# Design review: a helical minibinder for a VapC toxin

The target is a bacterial VapC family toxin from a type II toxin-antitoxin system. Its site is largely helical, with neighbouring loops, and combines nonpolar side chains with several lysines.

Target sequence: MIIFDTDIIIWILRGDSDIVSKAKLISVETHGKIYITPIQVAEIYSGMMNNEAKKTKELIESFYFLDINKPIGELAGEYMHKYRKSHNIELADAIIGAAAKIYSFKLFTLNTKHYPMLHKEDILIKLKH

Starting binder, 71 residues: LRELRRAEAQLRPLLKRAAEGGLSPEKREKYMHSAFLASLIRGEVDAGNADIPQAMREIEEIAATIREILQ

Backbone model:
């Protein structure tokens, strides 16, 4: 099972060939069981341009969703306490990282520096070079 | 490219029809997977980045899956 970070979703919407190719491989490996949390939904819709609304909604609705619950919130708070100063992480990163940890999901992201709480083998990354 | 855009556009009504009936859990899983792949192709087509022969094959596979769900 895997969570897509917001930056991946943005590049999918932009039609980036490298990200799309990787996303297709992940979709096959997971039988389309790719997850996002309410955090990615909020970030995408807050930055969305009006002319992108229909295709953005269609992509968002094609993901499976993870609810944010009390255990995720508690763990995210612990990550903020531990890593805010050392890694300059934000609450959104901490919540996504906590969700990945609690569900034992891998995370697909371009921003590995934001997820010091995750082991390297639990992060999938695609560099554009 | 014009043929690819037409094929991608025709796929959306099929996806919508498949979503309107109550789907069994197995059919819903296939629908979700198909909808995700279609969204990836749409992003590539809109950006002008699609590999046309491959995208056409992928659209045909998605359409076949959706028609099977509708039967």
């Amino acid at each position: 099972m895997i969570i897509f970070d917001t930056d991946i979703i943005i590049w999918i919407l932009r039609g980036d060939s490298d990200i799309v190719s990787k996303a297709k491989l992940i979709s096959v490996e997971t039988h389309g069981k790719i997850y996002i949390t309410p955090i990615q939904v909020a970030e995408i819709y807050s930055g969305m341009m009006n002319n992108e609304a229909k295709k953005t909604k269609e992509l968002i609705e094609s993901f499976y969703f993870l609810d944010i619950n009390k255990p995720i919130g508690e763990l995210a708070g612990e990550y903020m306490h531990k890593y805010r100063k050392s890694h300059n992480i934000e609450l959104a990163d901490a919540i996504i990282g906590a969700a990945a940890k609690i569900y034992s999901f891998k995370l697909f992201t371009l921003n590995t520096k934001h997820y010091p709480m995750l082991h390297k083998e639990d992060i999938l990354i695609k560099l554009k070079h | 490219l014009r043929e690819l855009r037409r094929a991608e556009a025709q796929l959306r009504p099929l996806l919508k029809r498949a979503a309107e009936g109550g789907l069994s859990p197995e059919k819903r899983e296939k629908y979700m997977h198909s909808a995700f792949l279609a969204s990836l192709i749409r992003g590539e087509v809109d950006a002008g980045n699609a590999d046309i022969p491959q995208a056409m094959r992928e659209i045909e596979e998605i359409a076949a899956t959706i028609r099977e769900i509708l039967q």

All structures here are modelled, and each outcome comes from comparing predicted interfaces rather than from measurement. Mutations are always in the binder, and each variant is compared with the parent, the best design up to that point.

## 1. Positions 32 and 40

The variant with p.Met32Trp and p.Leu40Asn ranks far lower and has no reliable pose. Both sites lie on helix 2, where the parent's Met32 rests against target Ser62 and Tyr64, and Leu40 against target Ile12, Ala23 and Lys24. Tryptophan may be too bulky, or asparagine too polar.

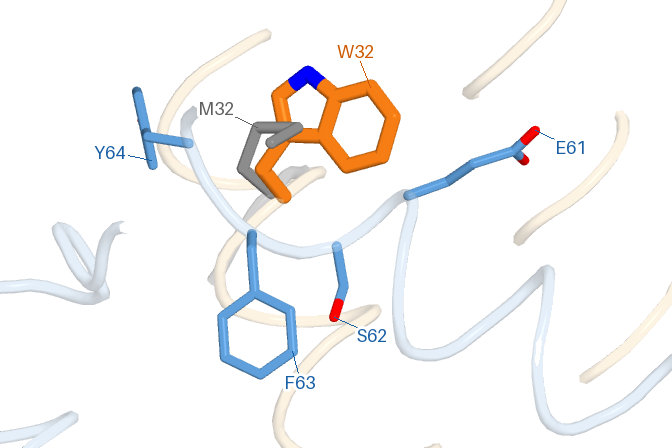
p.Met32Trp overlaid on the parent's pose near target Ser62 and Tyr64, with the old side chain gray, the new orange and target residues blue. Throughout, dashed lines are the polar contacts of just the one model drawn; the discussion ignores those that don't recur across predictions.

## 2. Positions 32 and 47

Combining p.Met32Val with p.Ala47Ser gives a predicted loss. Valine keeps the contact with target Tyr64 but loses Ser62, while position 47 only grazes target Arg14 and Gly15 either way. The shorter reach at 32 is the likelier cause.

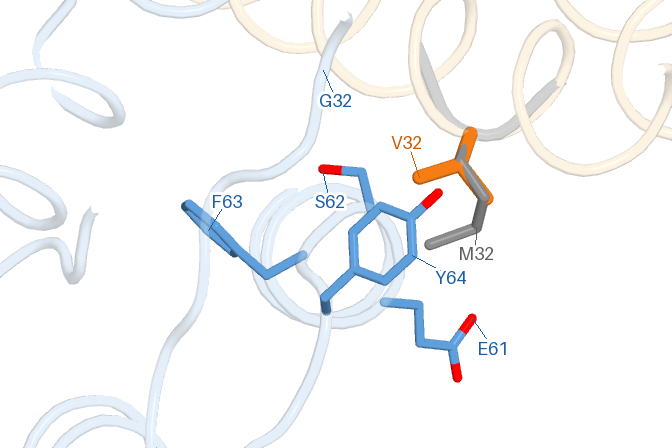
p.Met32Val beside target Ser62 and Tyr64.

## 3. Positions 29 and 43

With p.Glu29Val and p.Gly43Ser, predicted affinity is essentially unchanged. Valine lies against target Lys33, as glutamate did. Where glycine made little contact, Ser43 hydrogen-bonds to the backbone of target Ile12 and touches Leu13, without net benefit in this pairing.

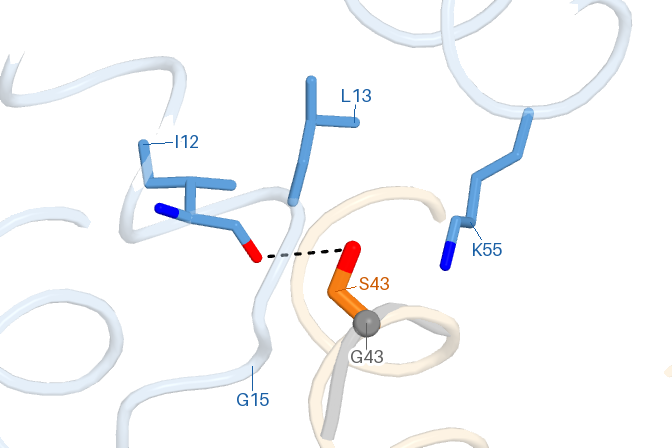
p.Gly43Ser near target Ile12 and Leu13.

## 4. Positions 29 and 39

The pair p.Glu29Ala and p.Ser39Gln ranks level with the parent. Alanine nearly loses touch with target Lys33, while glutamine retains target Leu59 and also reaches Glu58. Either both changes matter little or they cancel.

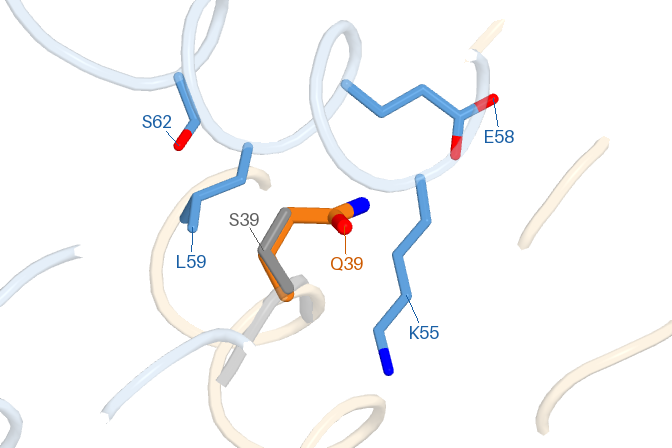
p.Ser39Gln beside target Glu58 and Leu59.

## 5. Positions 43 and 49

Together, p.Gly43Ser and p.Asn49Ser give a predicted gain, and this variant becomes the parent. Ser43 again bonds to the target's Ile12 backbone, and Ser49, in a loop, preserves asparagine's bond to the target's Gly15 backbone. Binder Glu58 also settles against target Lys24. Small hydroxyl side chains seem to suit this exposed backbone, but since Ser43 brought no gain in variant 3, neither mutation can take sole credit.

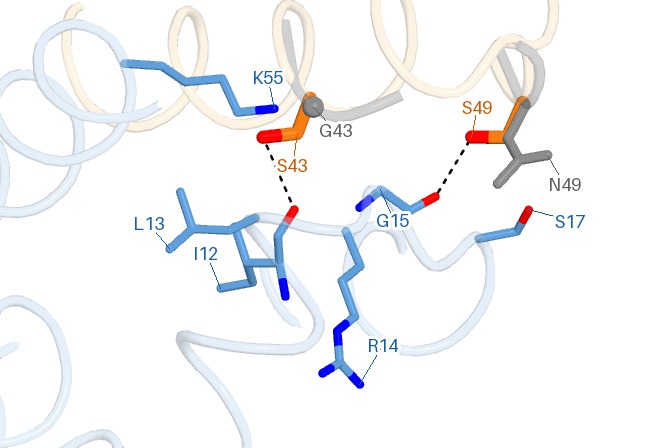
p.Gly43Ser and p.Asn49Ser near target Ile12 and Gly15.

## 6. Positions 29 and 36

Predicted affinity is much lower with p.Glu29Trp and p.Phe36Trp, and no dependable pose emerges. In the parent, Glu29 forms a salt bridge with target Lys33, and Phe36 nestles among target Ala23, Ser27, Ile34, Leu59, Ser62 and Phe63. That pocket may not accommodate a larger ring, although the tryptophan at 29 could contribute.

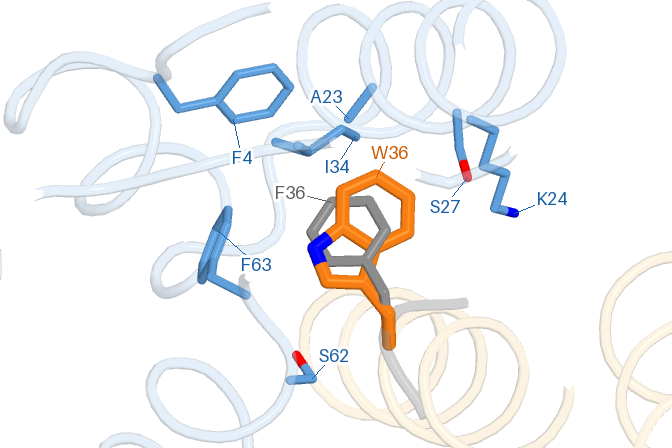
p.Phe36Trp among target Ala23, Ser27, Ile34 and Phe63.

## 7. Positions 26 and 32

Introducing p.Glu26Arg and p.Met32Gln leaves the ranking about the same. Position 26 has no lasting target contact in either form. Glutamine, similar in length to methionine, keeps target Ser62 and Tyr64 and adds hydrogen bonds to the Ser62 and Phe63 backbone. Reach and flexibility may matter more here than hydrophobicity.

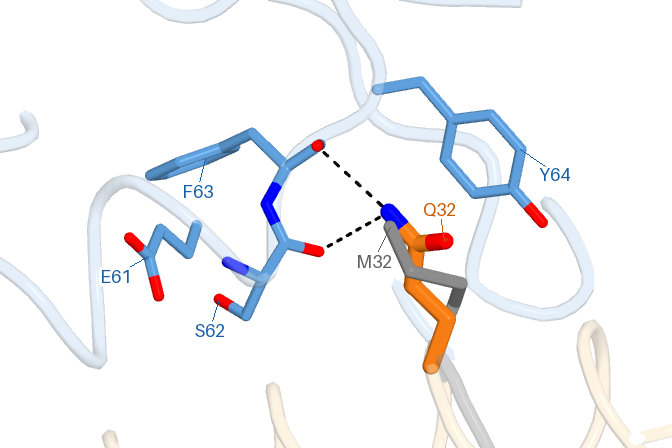
p.Met32Gln beside target Ser62, Phe63 and Tyr64.

## 8. Positions 33 and 37

The mutations p.His33Gly and p.Leu37Tyr bring no clear predicted change. Glycine gives up histidine's hydrogen bond to target Ser27 and most of its packing on Ser27, His31 and Gly32. Tyrosine, like leucine, leans on target Lys24. His33 may be dispensable, or the tyrosine may offset its removal.

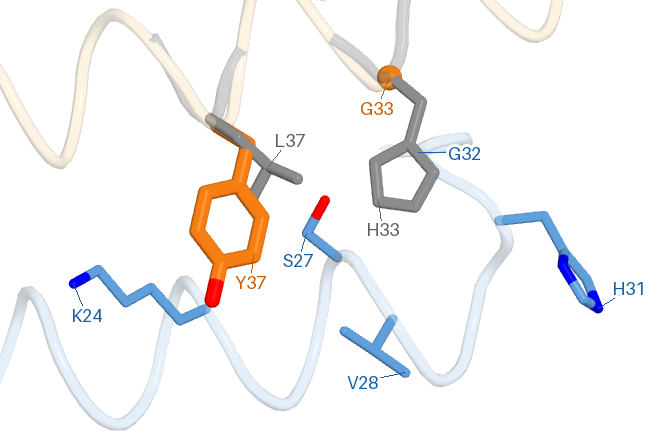
p.His33Gly and p.Leu37Tyr near target Lys24, Ser27 and His31.

## 9. Positions 16 and 36

A large predicted loss follows p.Lys16Leu and p.Phe36Ala. Position 16, on helix 1, stays clear of the target. Alanine at 36 merely brushes target Ser27 and Ser62, abandoning the nonpolar side chains that surrounded the ring. The emptied pocket probably explains the drop, despite added packing between binder Ser43 and target Ile12.

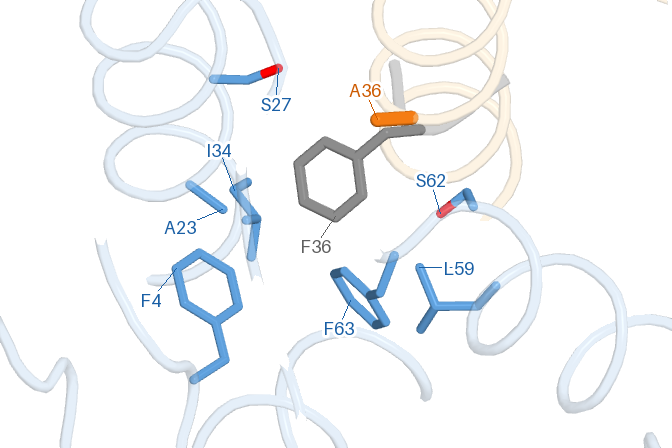
p.Phe36Ala among target Ser27, Ile34, Leu59 and Phe63.

## 10. Positions 29 and 42

The variant carrying p.Glu29Arg and p.Arg42Ser is predicted to bind worse. Arg29 gains a hydrogen bond to the target's His31 backbone but places a positive charge beside target Lys33, ending that salt bridge. Ser42 loses arginine's packing on target Lys55 and its bridge to target Glu58. Binder Arg12 also approaches the like-charged target Lys54. Poorer charge matching is a plausible cause.

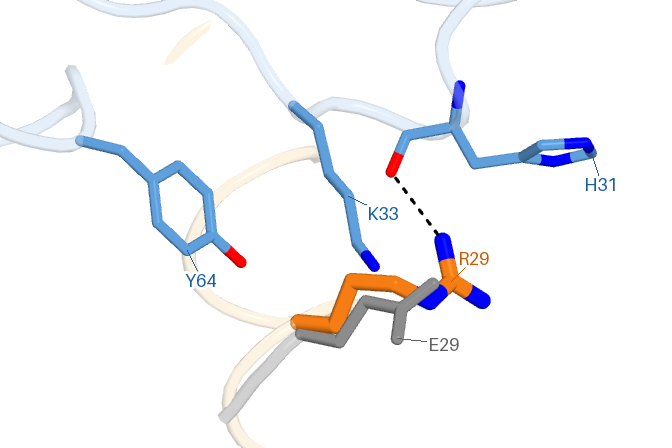
p.Glu29Arg near target His31 and Lys33.

## 11. Positions 36 and 40

With p.Phe36Met and p.Leu40Asp, the design ranks much lower and cannot be placed with confidence. Methionine removes the ring from the pocket, and aspartate brings a charge to where leucine met target Ile12 and Ala23. Either could disrupt the nonpolar centre of the interface.

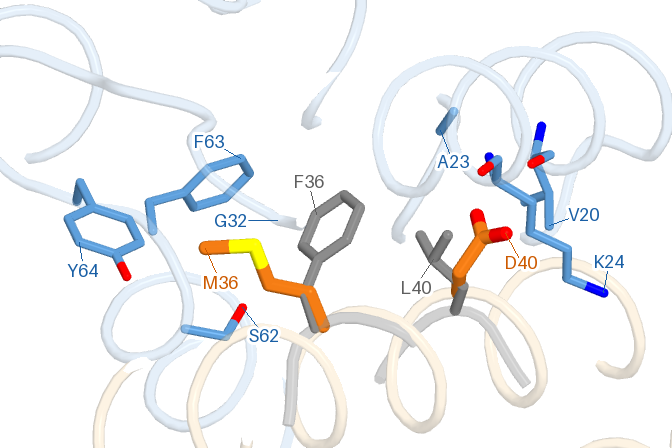
p.Phe36Met and p.Leu40Asp overlaid on the parent's pose near target Val20, Ala23, Lys24 and Phe63.

## 12. Positions 43 and 58

Pairing p.Ser43Glu with p.Glu58Ala lowers predicted affinity sharply. Glu43 trades the bond to the target's Ile12 backbone for packing on Ile12 and Leu13 and a salt bridge with Lys55. On helix 3, Ala58 loses the bridge to target Lys24, from which binder Leu37 also withdraws. Crowding at 43, weaker support for Lys24, or both may outweigh the new contacts.

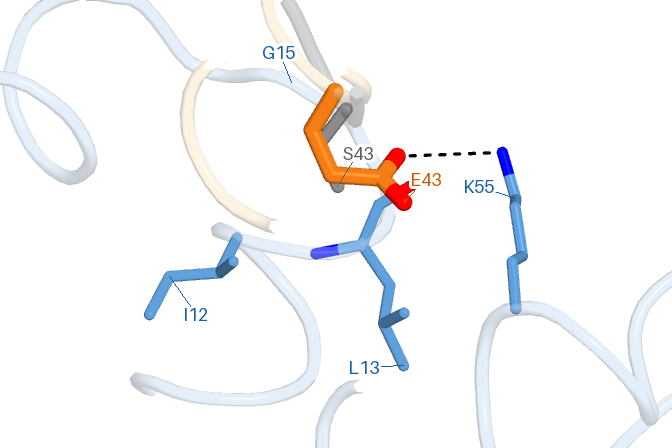
p.Ser43Glu near target Ile12, Leu13 and Lys55.

## 13. Positions 16 and 33

The variant with p.Lys16Asp and p.His33Leu ties roughly with the parent. Position 16 remains out of contact. Leucine covers target Ser27 and Gly32 without histidine's hydrogen bond, again suggesting that bond is optional. Binder Arg12 replaces Arg42 as the salt-bridge partner of target Glu58.

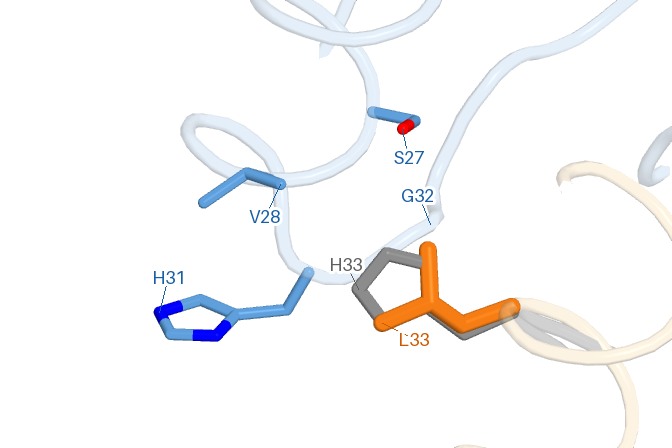
p.His33Leu beside target Ser27 and Gly32.

## 14. Positions 32 and 49

Together, p.Met32Gln and p.Ser49Asp are predicted to bind worse. Gln32 makes the same contacts as in variant 7, where it was tolerated, so suspicion falls on Asp49. It loses the bond to the target's Gly15 backbone, perhaps because a carboxylate cannot donate a hydrogen bond as serine and asparagine can.

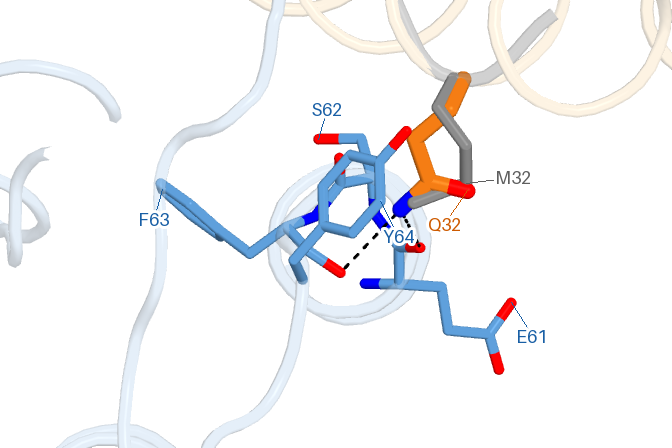
p.Met32Gln near target Ser62, Phe63 and Tyr64.

## 15. Positions 2 and 37

The combination of p.Arg2Pro and p.Leu37Tyr ranks higher and becomes the parent. Position 2, at the start of helix 1, makes no persistent target contact before or after. Tyr37 takes over leucine's packing on target Lys24, while binder Glu58 stops packing there but keeps its salt bridge. An aromatic face can suit lysine's long side chain, yet the contacts do not clearly explain the gain, and proline may contribute.

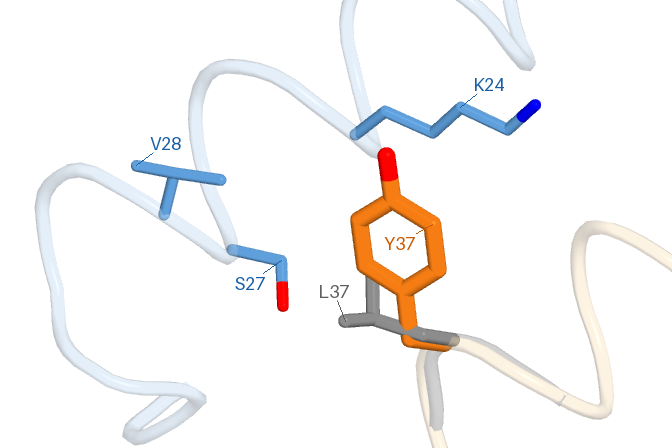
p.Leu37Tyr beside target Lys24, Ser27 and Val28.

## 16. Positions 36 and 49

Applying p.Phe36Glu and p.Ser49Thr produces a large predicted loss, with no trustworthy pose. Burying a carboxylate where the ring met target Ile34, Leu59 and Phe63 is the likelier problem. Threonine retains a hydroxyl, but whether it still bonds to target Gly15 is unknown.

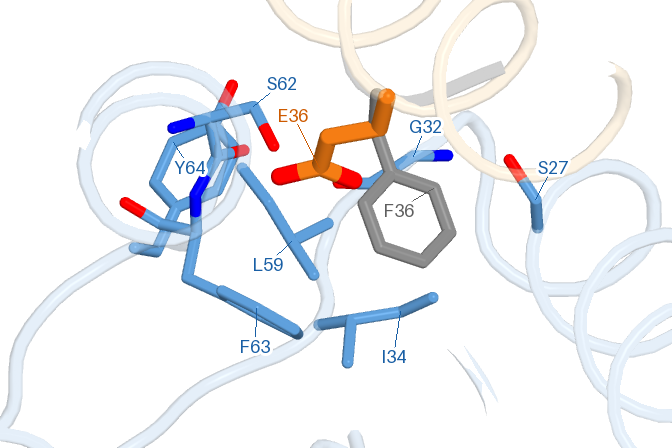
p.Phe36Glu overlaid on the parent's pose among target Ile34, Leu59 and Phe63.

## 17. Positions 46 and 58

With p.Asp46Asn and p.Glu58Tyr, predicted affinity is far lower. Asn46, on helix 2, loses the salt bridge to target Lys55, and Tyr58 loses the one to target Lys24. Binder Arg42 also stops packing on Lys55. Removing both acids probably leaves these lysines poorly compensated, though their separate costs are unresolved.

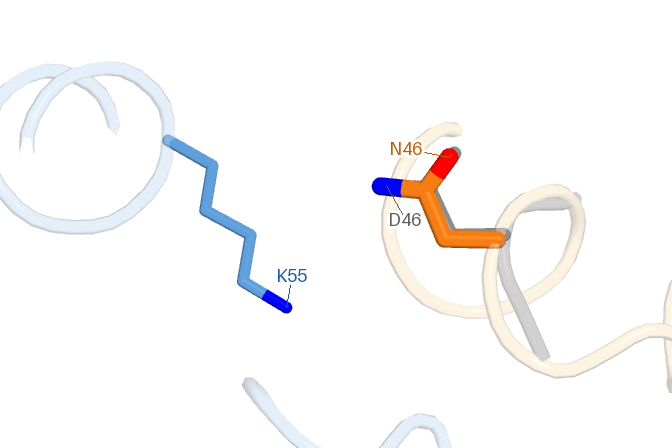
p.Asp46Asn beside target Lys55.

## The resulting design

The best design is variant 15, which carries p.Arg2Pro, p.Leu37Tyr, p.Gly43Ser and p.Asn49Ser. It ranks higher than the start, and its predicted interface is confident.

Final sequence: LPELRRAEAQLRPLLKRAAEGGLSPEKREKYMHSAFYASLIRSEVDAGSADIPQAMREIEEIAATIREILQ

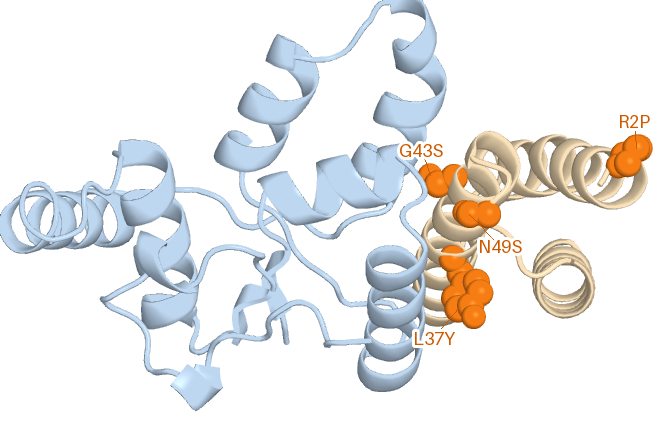
The final complex, with the target pale blue, the binder pale orange and side chains that differ from the start as orange spheres.

## What this target wants

The predictions favor a nonpolar centre on binder helix 2: Phe36 against target Ile34, Leu59 and Phe63, and Leu40 against target Ile12 and Ala23. Every variant replacing Phe36, or making position 40 polar, ranks far lower. Because mutations always come in pairs, individual contributions remain inferences.

Around that centre, the models favor acids facing the target's lysines: binder Glu44 and Glu58 for Lys24, and Asp46 for Lys55. A binder arginine, at 42 or 12, can serve target Glu58. Small hydrogen-bonding side chains suit positions 43 and 49, which meet the target's Ile12 and Gly15 backbone. Position 32 appears to need a long, flexible side chain such as methionine or glutamine, and tyrosine fits at 37. Positions 33 and 39 look more forgiving, as does 29 for small neutral residues.

The predictions argue against resizing or charging the central residues, removing the acids at 46 and 58, and adding acids at 43 or 49. Extra contacts at the rim do not by themselves raise predicted affinity.